The target is RNA polymerase sigma factor SigV from Sedimentisphaera.

Target sequence: MKRKTEDSDTKLFLNLVTQNQRLVFRYILSIVPNYSDAEDIYQDTVTSLWEKFDKFERDSSFTAWACVTAKYKALQFIRKSRKSKLVFDDDILELLSGEQDSPELKRINGILKECIDQLQYGFAQLIEMRYQKGWTVKKIASFYGKSIHTIYRRLNNIHLVLLSCIERKM

Starting minibinder: MTEEDREEFERKLIKILSLADYLAEEAEKNGKVLSILLFVLLMYIDQGEQFAYEHNIPGAEEIMKEVRKIYKELLKYA

This is the structural model for those sequences.
Amino acid sequence: MKRKTEDSDTKLFLNLVTQNQRLVFRYILSIVPNYSDAEDIYQDTVTSLWEKFDKFERDSSFTAWACVTAKYKALQFIRKSRKSKLVFDDDILELLSGEQDSPELKRINGILKECIDQLQYGFAQLIEMRYQKGWTVKKIASFYGKSIHTIYRRLNNIHLVLLSCIERKM
Amino acid sequence: MTEEDREEFERKLIKILSLADYLAEEAEKNGKVLSILLFVLLMYIDQGEQFAYEHNIPGAEEIMKEVRKIYKELLKYA
Repeated sequence: MKRKTEDSDTKLFLNLVTQNQRLVFRYILSIVPNYSDAEDIYQDTVTSLWEKFDKFERDSSFTAWACVTAKYKALQFIRKSRKSKLVFDDDILELLSGEQDSPELKRINGILKECIDQLQYGFAQLIEMRYQKGWTVKKIASFYGKSIHTIYRRLNNIHLVLLSCIERKM
Repeated sequence: MTEEDREEFERKLIKILSLADYLAEEAEKNGKVLSILLFVLLMYIDQGEQFAYEHNIPGAEEIMKEVRKIYKELLKYA
């Protein structure tokens, strides 16, 4: 990987890091609630970002890239140190404790596919656009000629319909 | 936008990225990811995007763009 050595790239990087420092550091703290450890993780994050800065696409979000990098560094730290996991939602912990190969998860996964097949055509089309094609809500809203708020409301309704269907078939 | 709103968005983002990381590890280890877990991930993404939109969270649109790239990559393993 070839690294640029021009002062302009260094100034740009330092400005971006400074602009995002507080957010990234507080994000690390939410994963690893210890200031000393979070500072070490933050420094590792900045180092990694700098090493890869020449690959950073200038039209991409530095904030998002920094947060993703910081997350990976924080999770790497947790695995090495075996410190307690940060706070997870109980729903997430319940799903993860069952492992991906659990008979219960595989049964629920099959039920999900059945429930999707039973959706009304309009809901099925929205699921395909959002989940399989990965369209943004803005793009979906534009396609239907509806507000972004309307599309989020429809997605919430679909989530409830699918979860209700799964619960019935379990 | 309040400090409480920013902290709530950060909590949602952590939940999203933690599940995404778990699924990325499963995809690398097993070559597959269960669709139900991807469904939960995108449900969390939808909730985070909606929250950021309703509360005008600065920078959230760009962050969620990167999150959606991770989702698209994971979808290949469903």

Every structure and binding effect described here is predicted by computation, not measured.

The first candidate is L42I, where the binder's second helix rests against the target's Arg130 and Tyr131. Carrying L42I, the binder forms a stronger predicted interaction than the starting design, and becomes the incumbent. Isoleucine touches the same residues, so the contacts don't explain the gain; its branching may simply fit better.

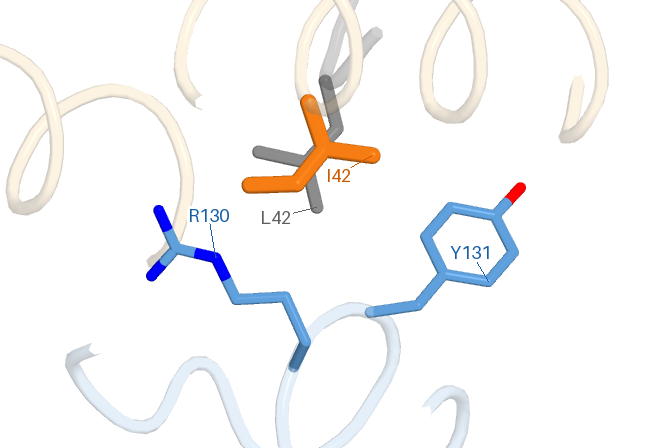
L42I beside the target's Arg130 and Tyr131, with the old side chain gray, the new one orange and target residues blue. Each close-up shows one of several predicted models, with close polar atoms joined by dashes; the discussion ignores those that don't recur across predictions.

Next is F39L+I70L. The binder's Phe39, in helix 2, lies against the target's Leu112, Tyr131, His159, Leu162 and Leu163, while its Ile70 makes no lasting contact. According to the prediction, this variant binds worse than the incumbent. Leu39 no longer reaches His159 or Leu163 and may underfill this largely hydrophobic site, though I70L could also contribute.

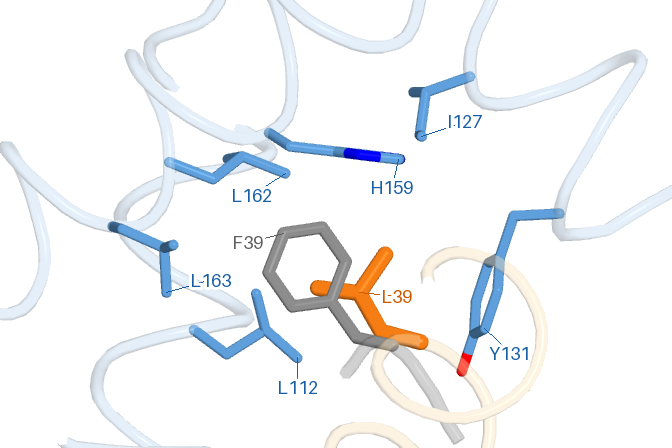
F39L among the target's Leu112, Tyr131, His159, Leu162 and Leu163.

In L17Y+S18G+R68F, the binder's Leu17 has no steady partner, Ser18 grazes the target's Phe88, and Arg68, in helix 3, leans on the target's Thr136. Predicted affinity goes up, and all three replacements are kept. Tyr17 and Gly18 make no lasting contact, whereas Phe68 spreads over the target's Arg130, Gly134, Trp135 and Thr136. That broader packing is a plausible cause, though R68F isn't tested alone.

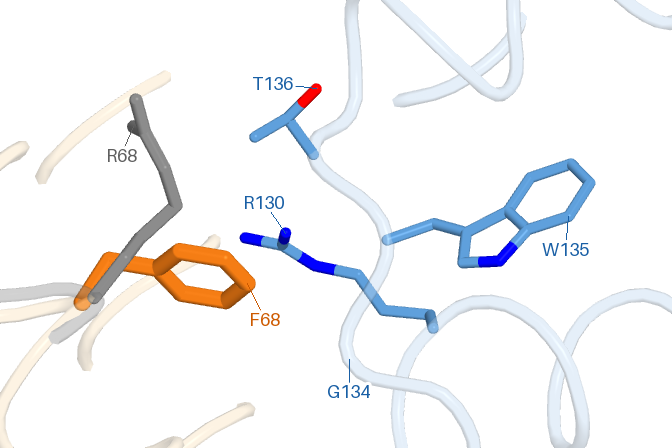
R68F with the target's Arg130, Gly134, Trp135 and Thr136.

N30E changes a binder residue in helix 1 that has no regular contact with the target. The modelled interaction roughly matches the incumbent's, and Asn30 stays. The pose shifts, but Glu30 finds no partner either, which probably explains the indifference.

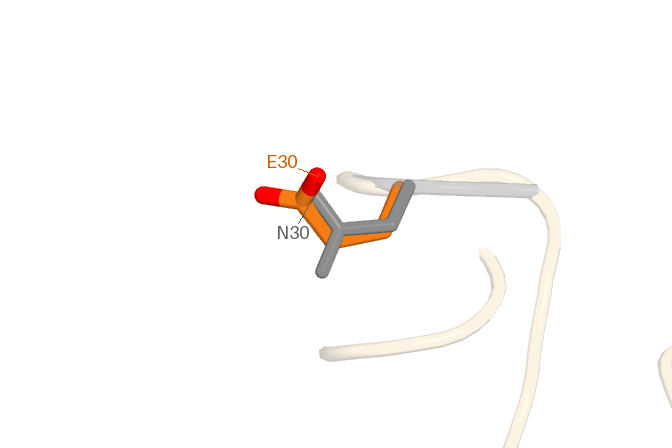
N30E, with the old binder laid onto the new pose and no target residue near enough to draw.

F39Y+I45V+D46F alters the binder's helix 2. Besides Phe39, it replaces Ile45, which skims the target's Arg130, and Asp46, which salt-bridges to that arginine and hydrogen-bonds to the target's His159. The variant is predicted to bind far worse than the incumbent. Tyr39 hydrogen-bonds to His159 but leaves Tyr131, Val45 still skims Arg130, and Phe46 turns to the target's Tyr152, Leu155 and Asn156. The binder's Glu49 and Gln50 also lose hydrogen bonds, so a disrupted polar network is a likely factor.

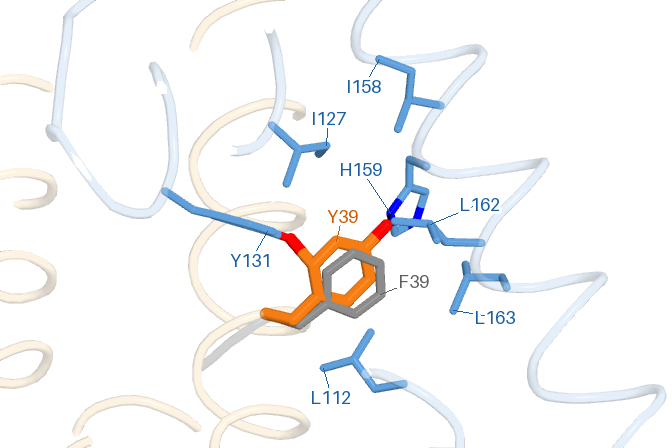
F39Y near the target's Leu112, Tyr131, His159 and Leu162, with the old binder laid onto the new pose.

With Y22L+Y44R+F68K, the binder gives up Tyr22 against the target's Leu96, Tyr44's hydrogen bond to the target's Asp89 backbone, and Phe68's packing. Computed affinity falls steeply. No reliable pose emerges, so there are no new contacts to read. Removing aromatic rings from all three helices while adding positive charge may be too much at once.

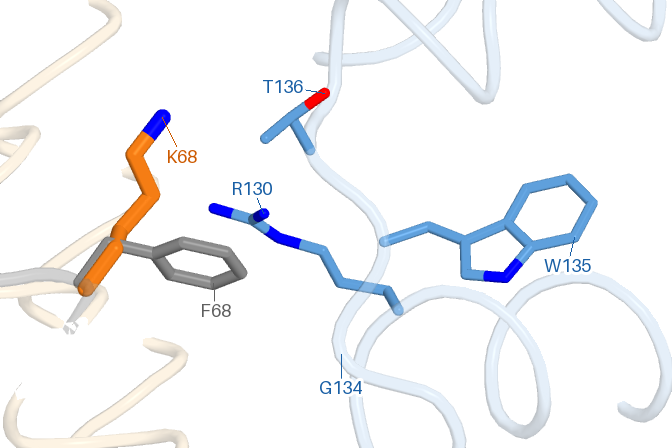
F68K by the target's Arg130, Gly134, Trp135 and Thr136, with the variant laid onto the earlier design's pose.

S35T+F39Y+F68I revisits the binder's two packing phenylalanines and changes Ser35, whose backbone hydrogen-bonds to the target's Asn109. The predicted interaction is much weaker than the incumbent's. The pose moves, but Thr35 keeps the backbone bond, and Tyr39 keeps its packing while hydrogen-bonding to the target's His159. Ile68 only brushes the target's Arg130 and Gly134, making the lost ring a reasonable suspect.

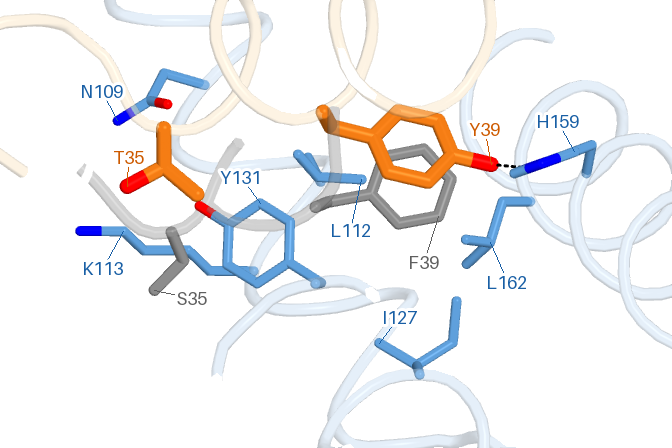
S35T and F39Y with the target's Asn109, Leu112, Tyr131, His159 and Leu162.

Then comes L34K+I36V+E61P. The binder's loop residue Leu34 sits on the target's Leu105 and Asn109, Ile36 on the target's Ile108, Asn109 and Leu112, and Glu61 pairs with the target's Lys138. According to the prediction, this variant binds far worse. In a shifted pose, Lys34 salt-bridges to the target's Asp101 but leaves Asn109, Val36 trades packing on Asn109 for the target's Leu96, and Pro61 loses its partner. Proline may also strain helix 3, and the effects can't be separated.

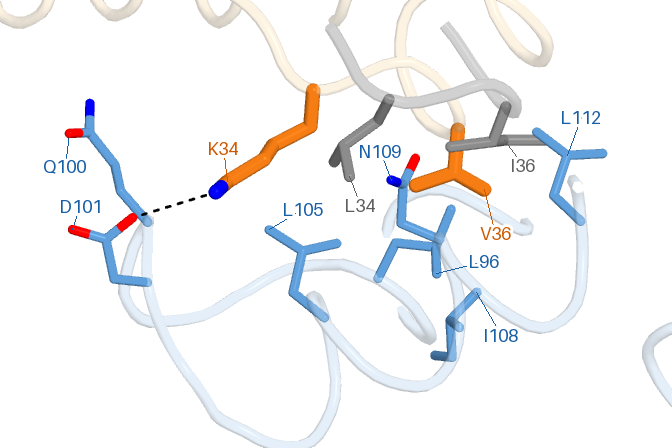
L34K and I36V with the target's Leu96, Asp101, Leu105, Ile108, Asn109 and Leu112.

K15R+L34F+F39W enlarges the binder's Leu34 and Phe39, along with Lys15, which at this stage just grazes the target's Asp90. Expected affinity goes down. Arg15 remains marginal, Phe34 adds the target's Asp101 and Lys106, and Trp39 extends to the target's Leu163 and Ile166 and hydrogen-bonds to His159. The binder's Asp46 stops packing against that histidine, so the extra bulk may disturb existing contacts.

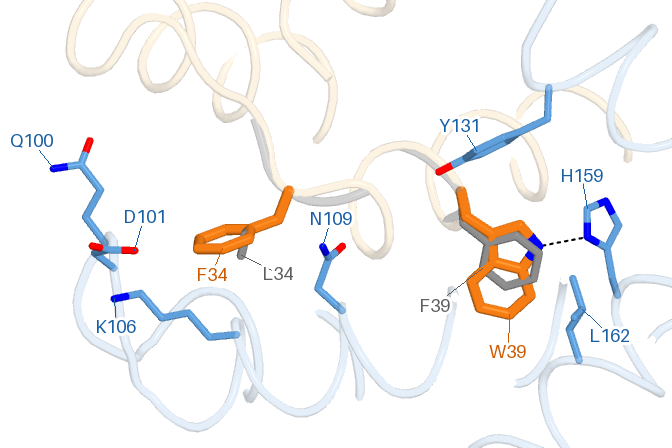
L34F and F39W near the target's Asp101, Lys106, Tyr131 and His159, with the old binder laid onto the new pose.

Y22R+L23I changes neighbors in the binder's helix 1: Tyr22 covers the target's Leu96, and Leu23 has no steady contact. Carrying both, the binder forms a stronger predicted interaction and takes over as the incumbent. Arg22 hydrogen-bonds to the target's backbone at Leu96 and Gly98 and lies along Ser97, while Ile23 stays out of the interface. The binder's Ile36 and Val40 now pack against Leu96. Arginine seems well suited to the backbone carbonyls where this target helix ends, though L23I may contribute.

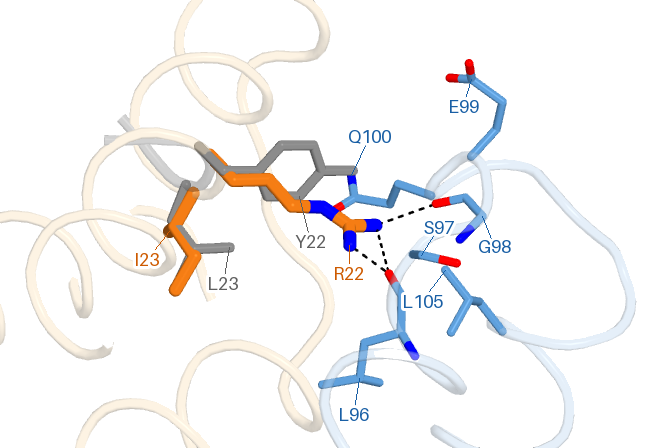
Y22R and L23I with the target's Leu96, Ser97 and Gly98, the old binder laid onto the new pose.

L34N is a lone replacement. The binder's Leu34 now nestles among the target's Gln100, Leu105 and Asn109, with a backbone hydrogen bond to Gln100. The variant is predicted to bind much worse than the incumbent. Asn34 offers only a hydrogen bond to Asn109, apparently poor compensation for leucine's nonpolar fit.

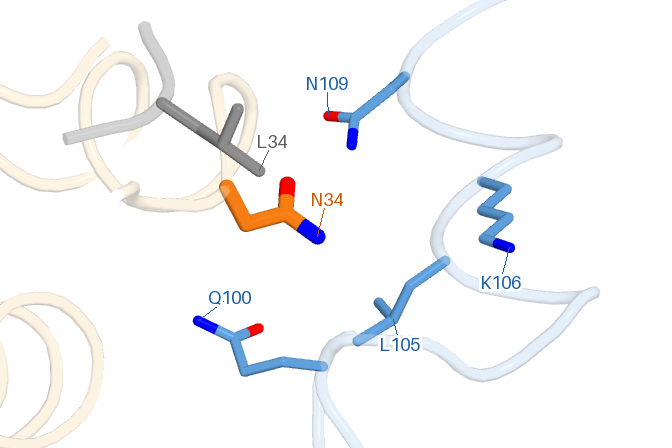
L34N among the target's Gln100, Leu105, Lys106 and Asn109.

F39L returns by itself, with the binder's Phe39 currently touching the target's Leu112, Tyr131 and Leu162. Under F39L, computed affinity drops. Leucine has the same partners, so the contacts alone don't explain it, but the flat ring probably fills the space better.

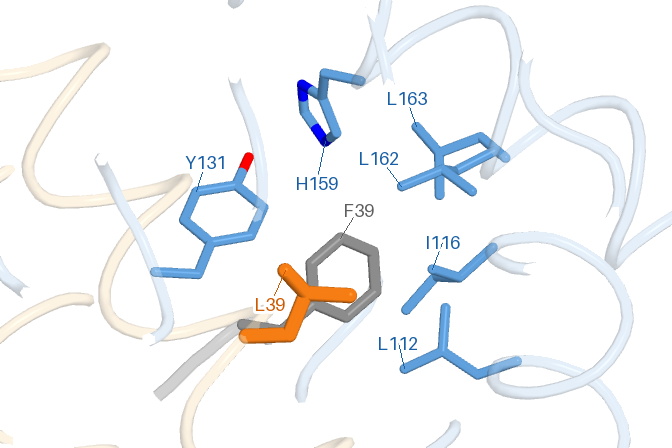
F39L with the target's Leu112, Tyr131 and Leu162.

In Q50R+F68R, the binder's Gln50 starts out against the target's Tyr152 and hydrogen-bonded to Asn156, while Phe68 covers the target's Arg130 and Gly134 to Thr136. The modelled interaction is far weaker than the incumbent's. Arg50 keeps Tyr152 but loses the hydrogen bond, and Arg68 retains only Thr136. Either loss could matter.

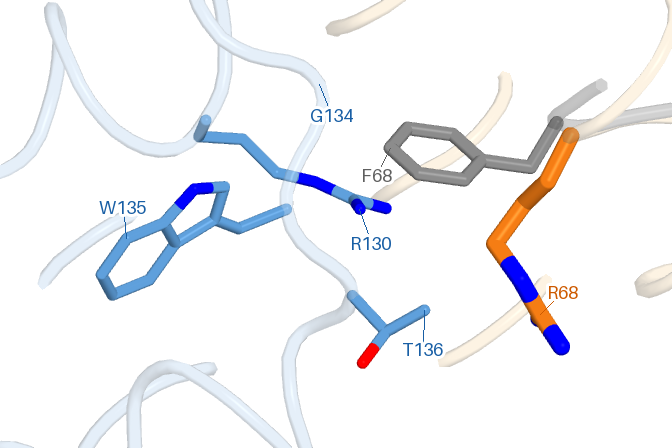
F68R beside the target's Arg130, Gly134, Trp135 and Thr136.

L34D puts an acid where the binder's leucine meets the target's Gln100, Leu105 and Asn109. According to the prediction, it binds far worse. Asp34 still touches Leu105 and hydrogen-bonds to Asn109, but it sits near the target's like-charged Asp101, and the backbone bonds from binder positions 32 and 34 to Gln100 disappear. Repulsion probably adds to the cost of losing leucine.

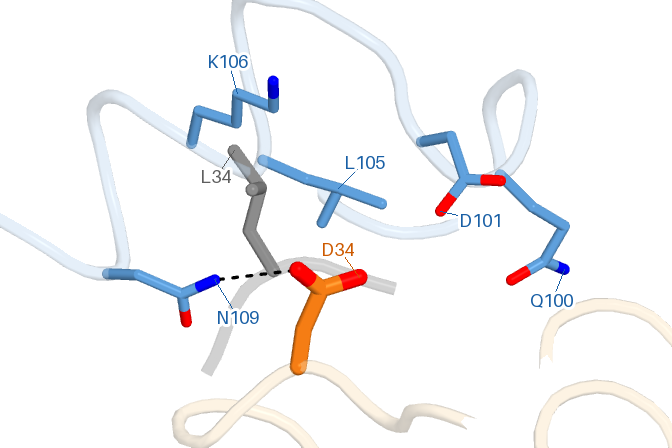
L34D with the target's Gln100, Asp101, Leu105 and Asn109.

K15R+Y71E replaces the binder's Lys15, now salt-bridged to the target's Asp90 and touching Leu93, and its Tyr71, which lies against the target's Tyr131 and hydrogen-bonds to that residue's backbone. Predicted affinity goes down sharply. Arg15 switches to the target's Asp89, and Glu71 abandons Tyr131 for the target's Arg130. The binder's Glu49 loses its bridge to Arg130, and its Asp46 lets go of the target's His159, suggesting that the added acid competes with an existing network.

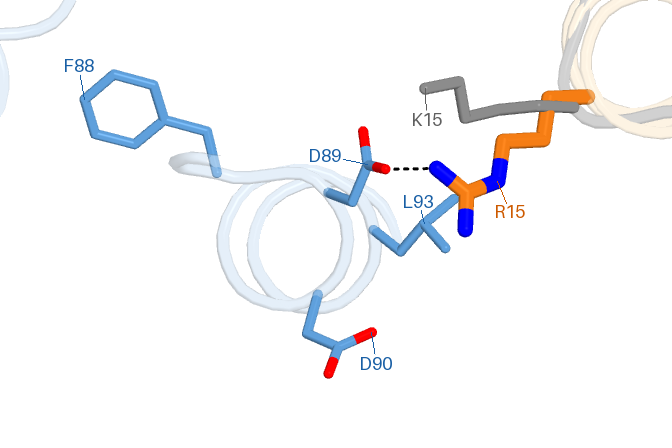
K15R near the target's Phe88, Asp89, Asp90 and Leu93.

I36L concerns the start of the binder's helix 2, where Ile36 contacts the target's Leu96, Ile108, Asn109 and Leu112. The computed interaction is about equal to the incumbent's, so Ile36 stays. Leucine preserves those contacts and the backbone hydrogen bond to Asn109, so this site seems to accept either shape.

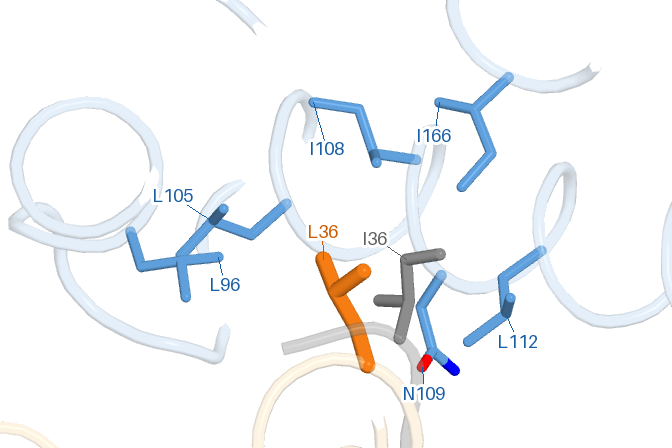
I36L among the target's Leu96, Ile108, Asn109 and Leu112.

The best design overall carries L17Y+S18G+Y22R+L23I+L42I+R68F and is predicted to bind far better than the starting one.

Final sequence: MTEEDREEFERKLIKIYGLADRIAEEAEKNGKVLSILLFVLIMYIDQGEQFAYEHNIPGAEEIMKEVFKIYKELLKYA

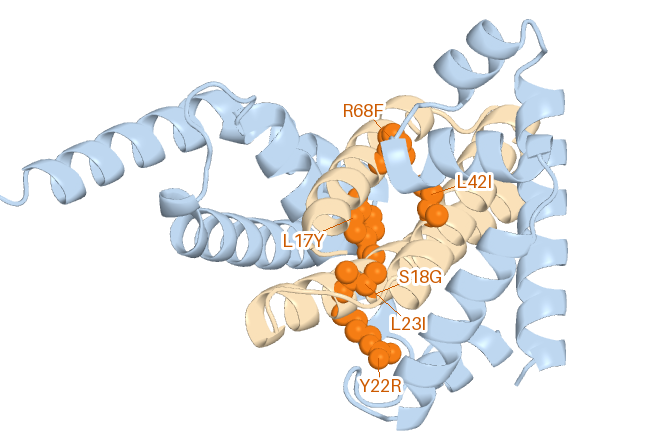
The final complex, with the target pale blue, the binder pale orange and side chains that differ from the start as orange spheres.

For this target, the predictions favor well-fitted nonpolar side chains on the binder: leucine at 34 against the target's Leu105, isoleucine or leucine at 36, phenylalanine at 39 by the target's Leu112 and Leu162, and isoleucine at 42 by the target's Arg130 and Tyr131. With less certainty, since these changed only in combinations, they favor Phe68 over the target's Gly134 to Thr136, Tyr71 against its Tyr131, and Arg22 reaching its backbone at Leu96 and Gly98. The binder's Asp46, Glu49 and Gln50 appear worth keeping for their polar bonds to the target's Arg130, Tyr152, Asn156 and His159.

The predictions argue against polar or charged residues at binder position 34 and against shrinking Phe39. Candidates that enlarge Phe39, or remove the ring at 68 or 71, also fare worse, although always with other replacements present. A new hydrogen bond or salt bridge is a poor bet here when it costs established packing.